A tryptophan on a strand of the bacterial molybdopterin synthase catalytic subunit marks the site addressed here. Around it, this target presents proline, isoleucine, leucine and tyrosine side chains, along with several charged residues. The binder is a nanobody. Every structure and outcome described is computed, and none comes from a measurement.

Target sequence: MMIRITNEIIPIDAVLASTQDEGAGGHVHFIGTIRQEDAIEGIEYQTYLPLAQKQMESVAKEAKKKWSLKKVSVVHRVGWVPVGDAAVVIAVSGVHRKEAFAACEFMINRIKEIVPIWKEGGVKCCHHH

Starting nanobody: QVQLVESGGGLVQAGGSLRLSCAASGYTDDRYFMGWYRQAPGKERELVAGIIWLTGTTYYADSVKGRFTISRDNAKNTVYLQMNSLKPEDTAVYYCAAHELGDGGKSYWGQGTQVTVSS

A model of the two together, with the target as the first chain:
Amino acid sequence: MMIRITNEIIPIDAVLASTQDEGAGGHVHFIGTIRQEDAIEGIEYQTYLPLAQKQMESVAKEAKKKWSLKKVSVVHRVGWVPVGDAAVVIAVSGVHRKEAFAACEFMINRIKEIVPIWKEGGVKCCHHH
Amino acid sequence: QVQLVESGGGLVQAGGSLRLSCAASGYTDDRYFMGWYRQAPGKERELVAGIIWLTGTTYYADSVKGRFTISRDNAKNTVYLQMNSLKPEDTAVYYCAAHELGDGGKSYWGQGTQVTVSS
């Protein structure tokens, strides 16, 4: 079970593997990436790390309890995230697919409601240095 | 567009109290992390207190724990910072900020209010 906020590239394969369970027949993953919009080259994410970590743990605990999941993992990247890179990866495993789908959707929606991770004012423009 | 207006700053003697208010308008939803930041001359801006609007969950910098209290009034769309036991080190311009969570991703800032604590 992996619940992390990191400045580094998200190790997607490790996040997915962390929810393997012999009693789980349903696996659902969400990968949120930075899309190409206008002239942006990436997004700078800010956070207040102590609170964001606690809130993300709370979301994972709630999801695991509500749907009786086997394992839950979530990693959110902060700092500069280039276009095409993952900003958030969620992995859930449940006995069957229905609870895994419901829990994964709940988690991403809830993270966007109560986890203090936000975009820094202004989006960095096209020229790299 | 969200607009934030701070009030309640001023001059106070050490050991005194002030209450800052941040009236917000123009919200399109309720998914915000609201924060009070301060910036003293020659220093970087720092978050001193924050609140998750949806749940009321609060956070405080170590330098203000036990002295400052952030709160909200949902009916007035207002965030407060109660500042007690003020020290000269608390002298700064205090800014209210609203950080939109989720897909929107915009941050909004007030113009700031001066707090001066004399010894």

Numbering runs sequentially along each chain and follows no antibody scheme. Each step modifies the current lead, the best design so far, which at first is the starting nanobody.

The first step is L101F in the binder's CDR3, where the leucine rests against target I114 and P116. Predicted affinity following L101F, with the current lead as reference, is maintained. The phenylalanine spreads over target K112 through P116 and reaches W118, while binder T55 takes over from I52 against target I114. However, binder G102 and D103 lose their backbone hydrogen bonds to target K112 and K119. Gains and losses may cancel, and the leucine stays.

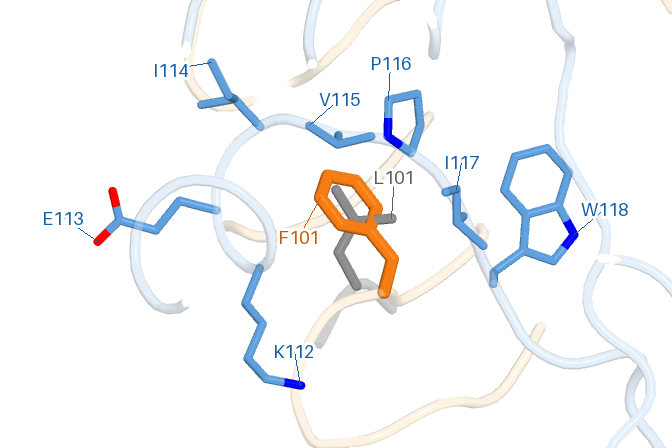
L101F is shown beside target K112 through W118, with the old side chain gray, the new one orange and the target's residues blue. The close-ups each come from a single predicted structure, whose polar contacts are dashed; some don't hold up in repeat predictions, and the text doesn't count them.

Next, F33Y in CDR1 is paired with D103N in CDR3. F33 lies against target L51, P116 and W118. D103 leans on target K112, forms a salt bridge with it and makes a backbone hydrogen bond to K119. This variant is likely to bind the target less avidly than the current lead. The tyrosine keeps the same partners, but the asparagine holds only a hydrogen bond to target K112. The lost charge pair is a plausible cause, though the added hydroxyl cannot be excluded. Neither replacement is kept.

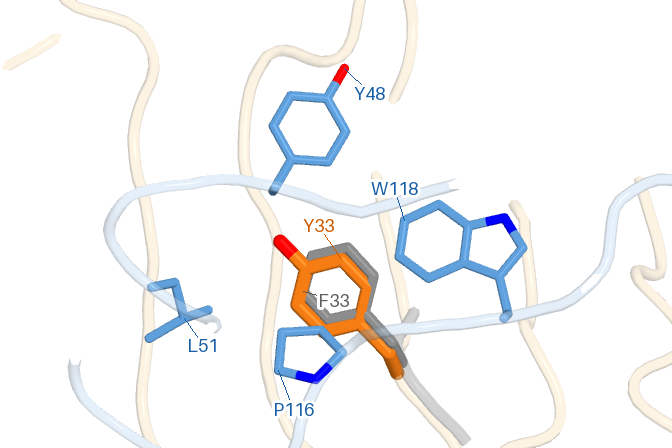
F33Y is shown with target Y48, L51, P116 and W118.

L54E and D103E introduce two glutamates. One replaces a CDR2 leucine resting on target E113, the other the aspartate paired with target K112. Together they are likely a setback. Binder E54 forms a salt bridge with target R110 but sits near the like charge of E113. Binder E103 keeps the salt bridge to target K112 without the aspartate's packing or backbone hydrogen bond. Either repulsion or a poorer CDR3 fit could be responsible, and both replacements are dropped.

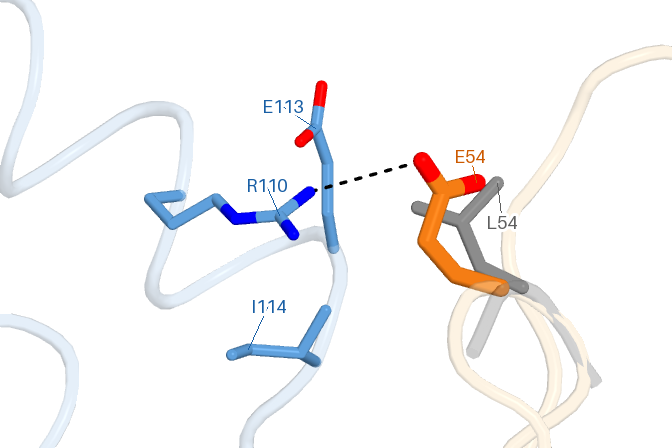
L54E appears beside target R110, E113 and I114.

L54P changes the leucine on target E113 by itself. Once it is introduced, the modelled interaction weakens. Proline only grazes target E113 and I114, although binder T55 gains contact with I114. The short ring probably cannot match leucine's fit and may also constrain the loop, so L54 remains.

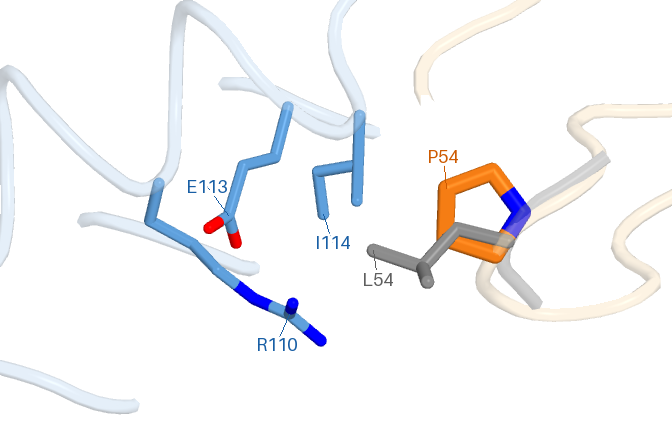
L54P is drawn with target R110, E113 and I114.

R31A shortens a CDR1 arginine that lies against target E113 and forms a salt bridge with it. In simulations of the complex, this variant is predicted to bind about as favorably as the current lead. Alanine hardly reaches target K112 and E113, and binder G102 loses its backbone hydrogen bond to K112. The salt bridge seems to add little, as is common for charge pairs exposed to water. The lead is unchanged.

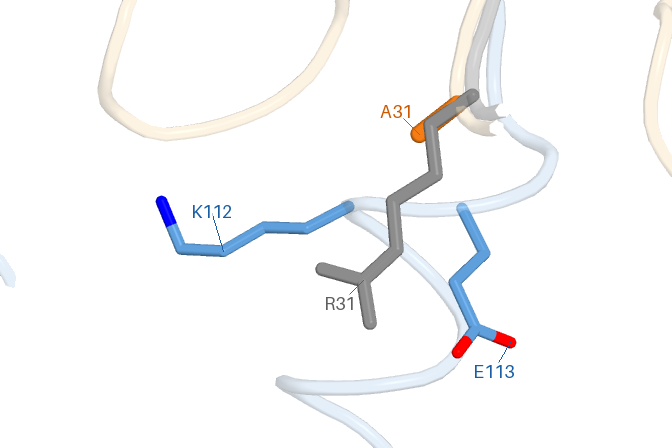
R31A is shown near target K112 and E113.

R31L gives that same partner of target E113 a branched, nonpolar side chain. For R31L, predicted binding is steady. Leucine rests on target E113 without a salt bridge, again suggesting that the charge is dispensable. With no gain, the arginine is retained.

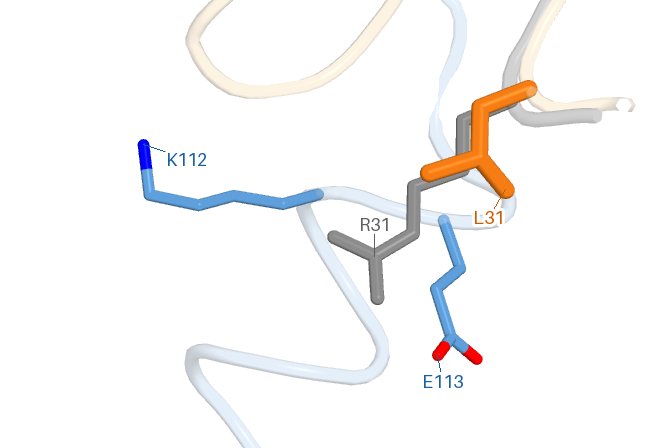
R31L appears with target K112 and E113.

G104P puts a rigid residue in place of a CDR3 glycine that has no consistent target contact. Computed affinity stays at about the level of the current lead. The proline makes a backbone hydrogen bond to target K119 as binder D103 loses its own, and binder L101 gains contact with target V115. This looks like an even trade, and it is not adopted.

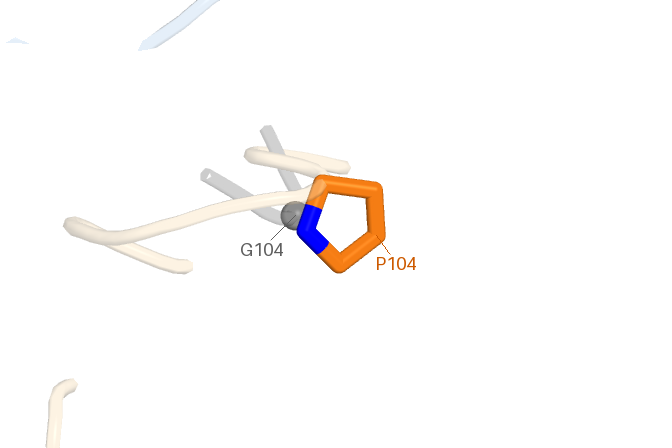
G104P is shown with no target residue close enough to be drawn.

The next step combines I52S and G102R. In CDR2, I52 sits against target L51, Q55 and I114, while in CDR3, G102 bonds backbone to backbone with target K112. The variant is likely to bind far less avidly than the current lead. No reliable arrangement of the complex emerges, so new contacts cannot be described. Serine may remove needed hydrophobic bulk, or arginine may disturb the loop backbone. Both are discarded.

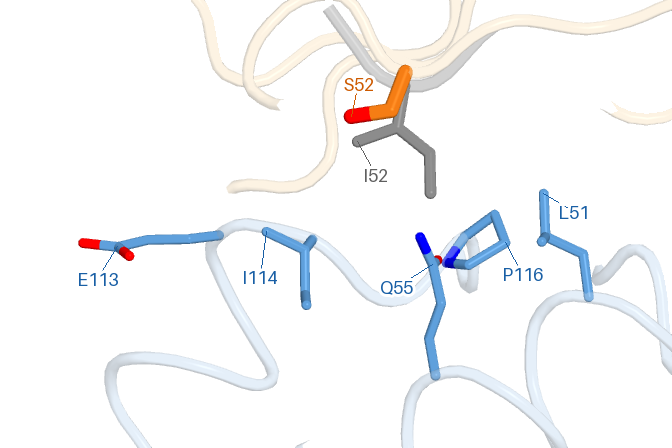
I52S is drawn with target L51, Q55, E113, I114 and P116.

I52R alone replaces the isoleucine that meets target L51, Q55 and I114. It is likely a large setback. Again the binder cannot be placed with confidence. A reasonable inference is that a long, charged side chain is poorly tolerated between the target's leucine and isoleucine, and I52 stays.

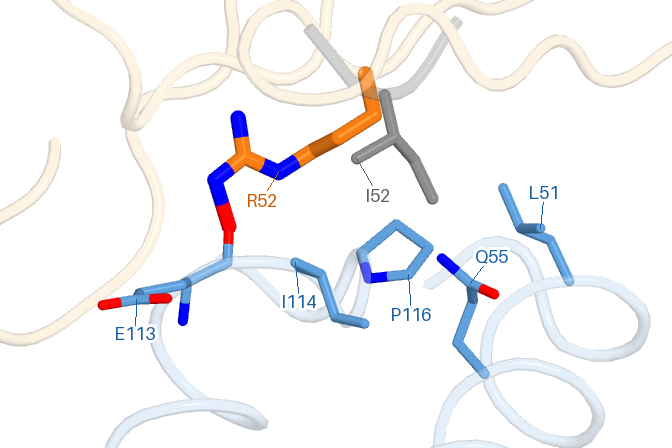
I52R is shown among target L51, Q55, E113, I114 and P116.

T57Q and L101A come together. T57 in CDR2 only brushes target L51 and Q55, whereas L101 lies on target I114 and P116. Once both are introduced, the predicted interaction weakens. Glutamine skims target L51, K54 and Q55, and alanine just reaches K112. Binder F33 picks up target I114 and V115, but binder Y59 leaves target Y48. Losing the leucine's hydrophobic cover is a plausible cause, although the pair does not isolate it. Neither is carried forward.

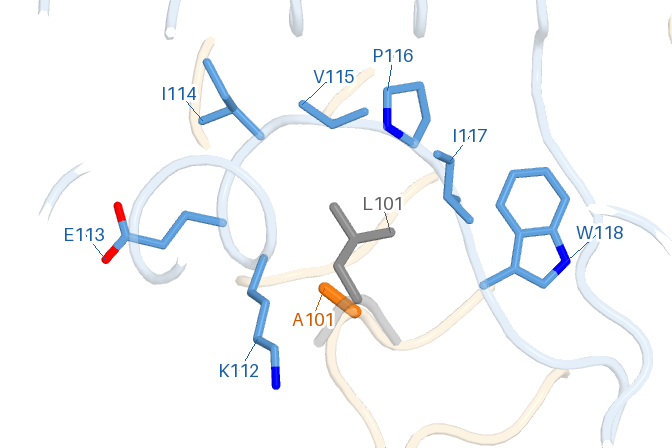
L101A appears beside target K112 through W118.

K106G removes the side chain of a CDR3 lysine that makes no lasting contact with the target. In simulations, this variant is predicted to bind more favorably than the current lead. The glycine touches target K119 only lightly, so contacts explain little. Removing a positive charge near that lysine, or freeing the backbone, may help. The K106G variant becomes the current lead.

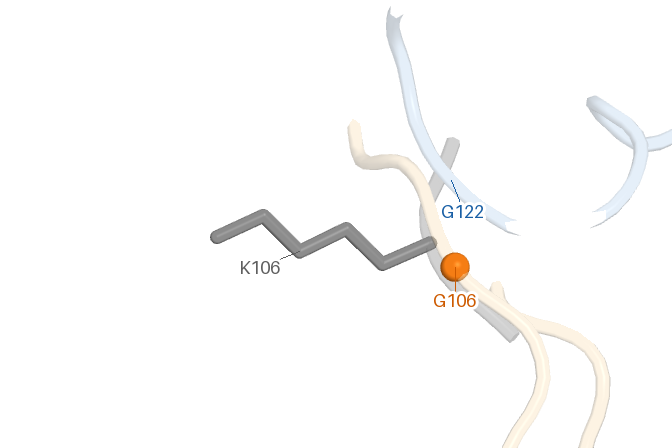
K106G is shown with target G122.

R31K exchanges one basic residue for another. In the current lead, the arginine rests on target E113 without a salt bridge. For R31K, expected binding is steady. Lysine makes the same contact, consistent with the tolerance of alanine and leucine here, and the replacement is set aside.

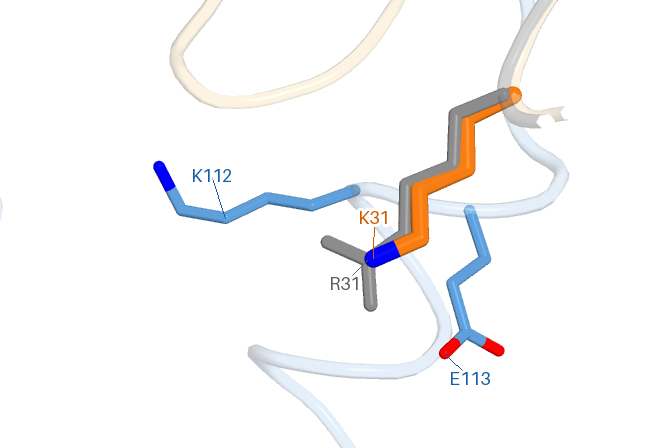
R31K is drawn beside target K112 and E113.

Y59F removes the hydroxyl from a CDR2 tyrosine that now both lies against target Y48 and hydrogen bonds to it. Relative to the current lead, predicted affinity is maintained. The ring still meets target Y48, so the hydrogen bond appears to be worth little. The lead keeps its tyrosine.

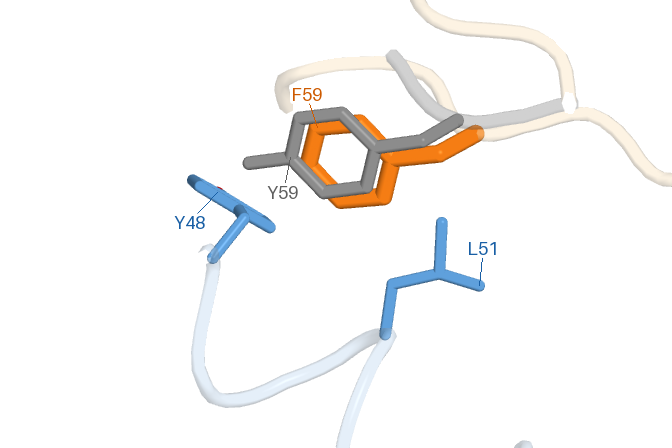
Y59F is shown with target Y48 and L51.

G104S adds a small polar side chain to a glycine that now grazes target K119. The variant is likely to bind about as well as the current lead. Serine finds no regular partner, and binder G102 loses its backbone hydrogen bond to target K112 at no evident cost. As with proline, the position seems permissive, and the glycine stays.

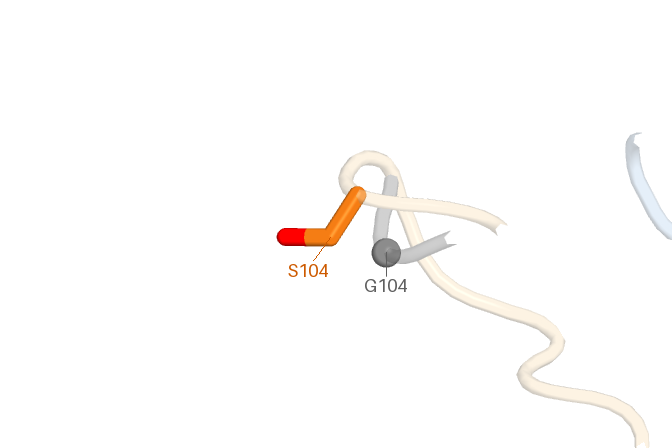
G104S appears with no target residue near enough to be drawn.

L54F places an aromatic ring where leucine leans on target E113. It is likely a setback. Phenylalanine touches the same residue, so the contacts do not explain the decline. Taken with the proline and glutamate variants, the result suggests that leucine's size and shape suit this spot, and it is retained.

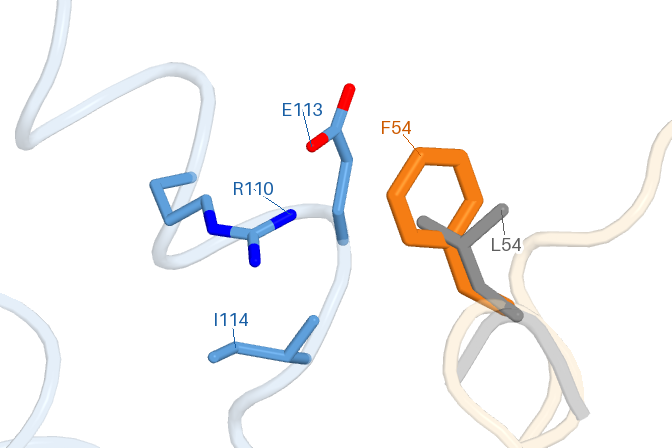
L54F is drawn near target R110, E113 and I114.

D29S and T57V form the next step. D29 in CDR1 has no stable target contact, and T57 brushes target L51 and Q55. Once the pair is introduced, the modelled interaction strengthens. Serine likewise has no partner and valine makes the same light contacts, while binder T55 settles against target I114. A subtle CDR2 adjustment or the removal of a negative charge could contribute, but neither replacement can be credited alone. Both join the current lead.

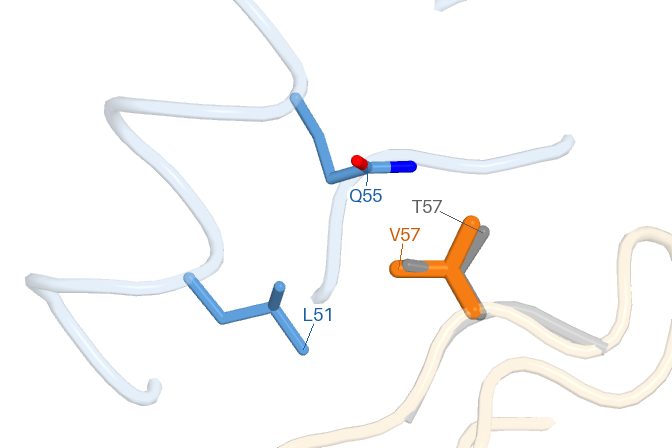
T57V is shown beside target L51 and Q55.

Y59S takes away the tyrosine that rests on target Y48 and hydrogen bonds to it. From simulations of the complex, the Y59S variant is expected to bind more favorably than the current lead. Serine sits against target L51 instead. Since removing only the hydroxyl makes little difference, shedding the bulky ring may let the binder seat more comfortably. Y59S is carried forward.

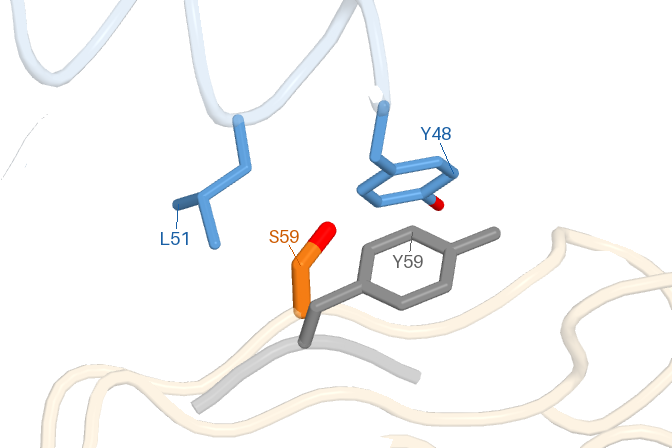
Y59S appears with target Y48 and L51.

I52L moves the branch point of a side chain that now meets target L51, I114 and P116. For I52L, computed binding is steady. Leucine contacts target L51, Q55 and I114, while binder L101 loses touch with I114. In light of the serine and arginine variants, a medium-sized hydrophobic residue seems to matter more than its exact branching. The isoleucine remains.

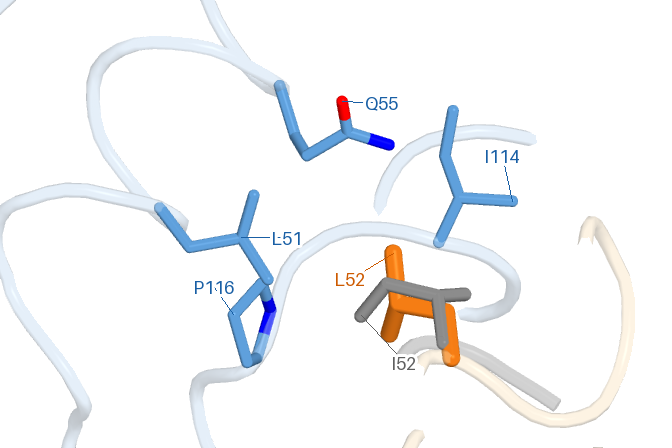
I52L is drawn with target L51, Q55, I114 and P116.

The best design overall carries D29S, T57V, Y59S and K106G. It is predicted to bind far better than the starting nanobody, and its interface is modelled with confidence.

Final nanobody: QVQLVESGGGLVQAGGSLRLSCAASGYTSDRYFMGWYRQAPGKERELVAGIIWLTGVTSYADSVKGRFTISRDNAKNTVYLQMNSLKPEDTAVYYCAAHELGDGGGSYWGQGTQVTVSS

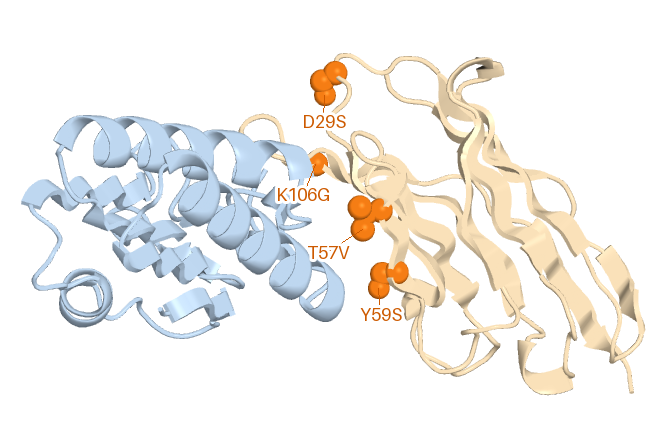
The whole final complex is shown with the target pale blue, the binder pale orange and the side chains that differ from the start as orange spheres.

Against this target, the predictions favor a hydrophobic center. Binder F33 covers target Y48, L51, P116 and W118, with framework L47 also on Y48. Binder position 52 favors isoleucine or leucine against target L51 and I114, and position 101 accepts leucine or phenylalanine over target I114 and P116. At binder position 54, beside target E113, leucine fares best of the residues tried.

Polar contacts complete the modelled interface. Binder D103 pairs with target K112, binder H99 hydrogen bonds to target W118, and binder S107 to target W118 and E120, although H99 and S107 are never varied. The binder's G102 and G106 bond backbone to backbone with target K112 and K119, respectively. The predictions also favor small residues at two binder positions, serine at 59 and glycine at 106, along with S29 and V57 as a pair, while positions 31 and 104 tolerate the alternatives tried.

They argue most strongly against arginine at binder position 52 and against I52S with G102R, and they also disfavor proline or phenylalanine at 54. On the less direct evidence of paired replacements, they discourage shrinking binder L101, replacing binder D103, or placing an acidic side chain next to target E113.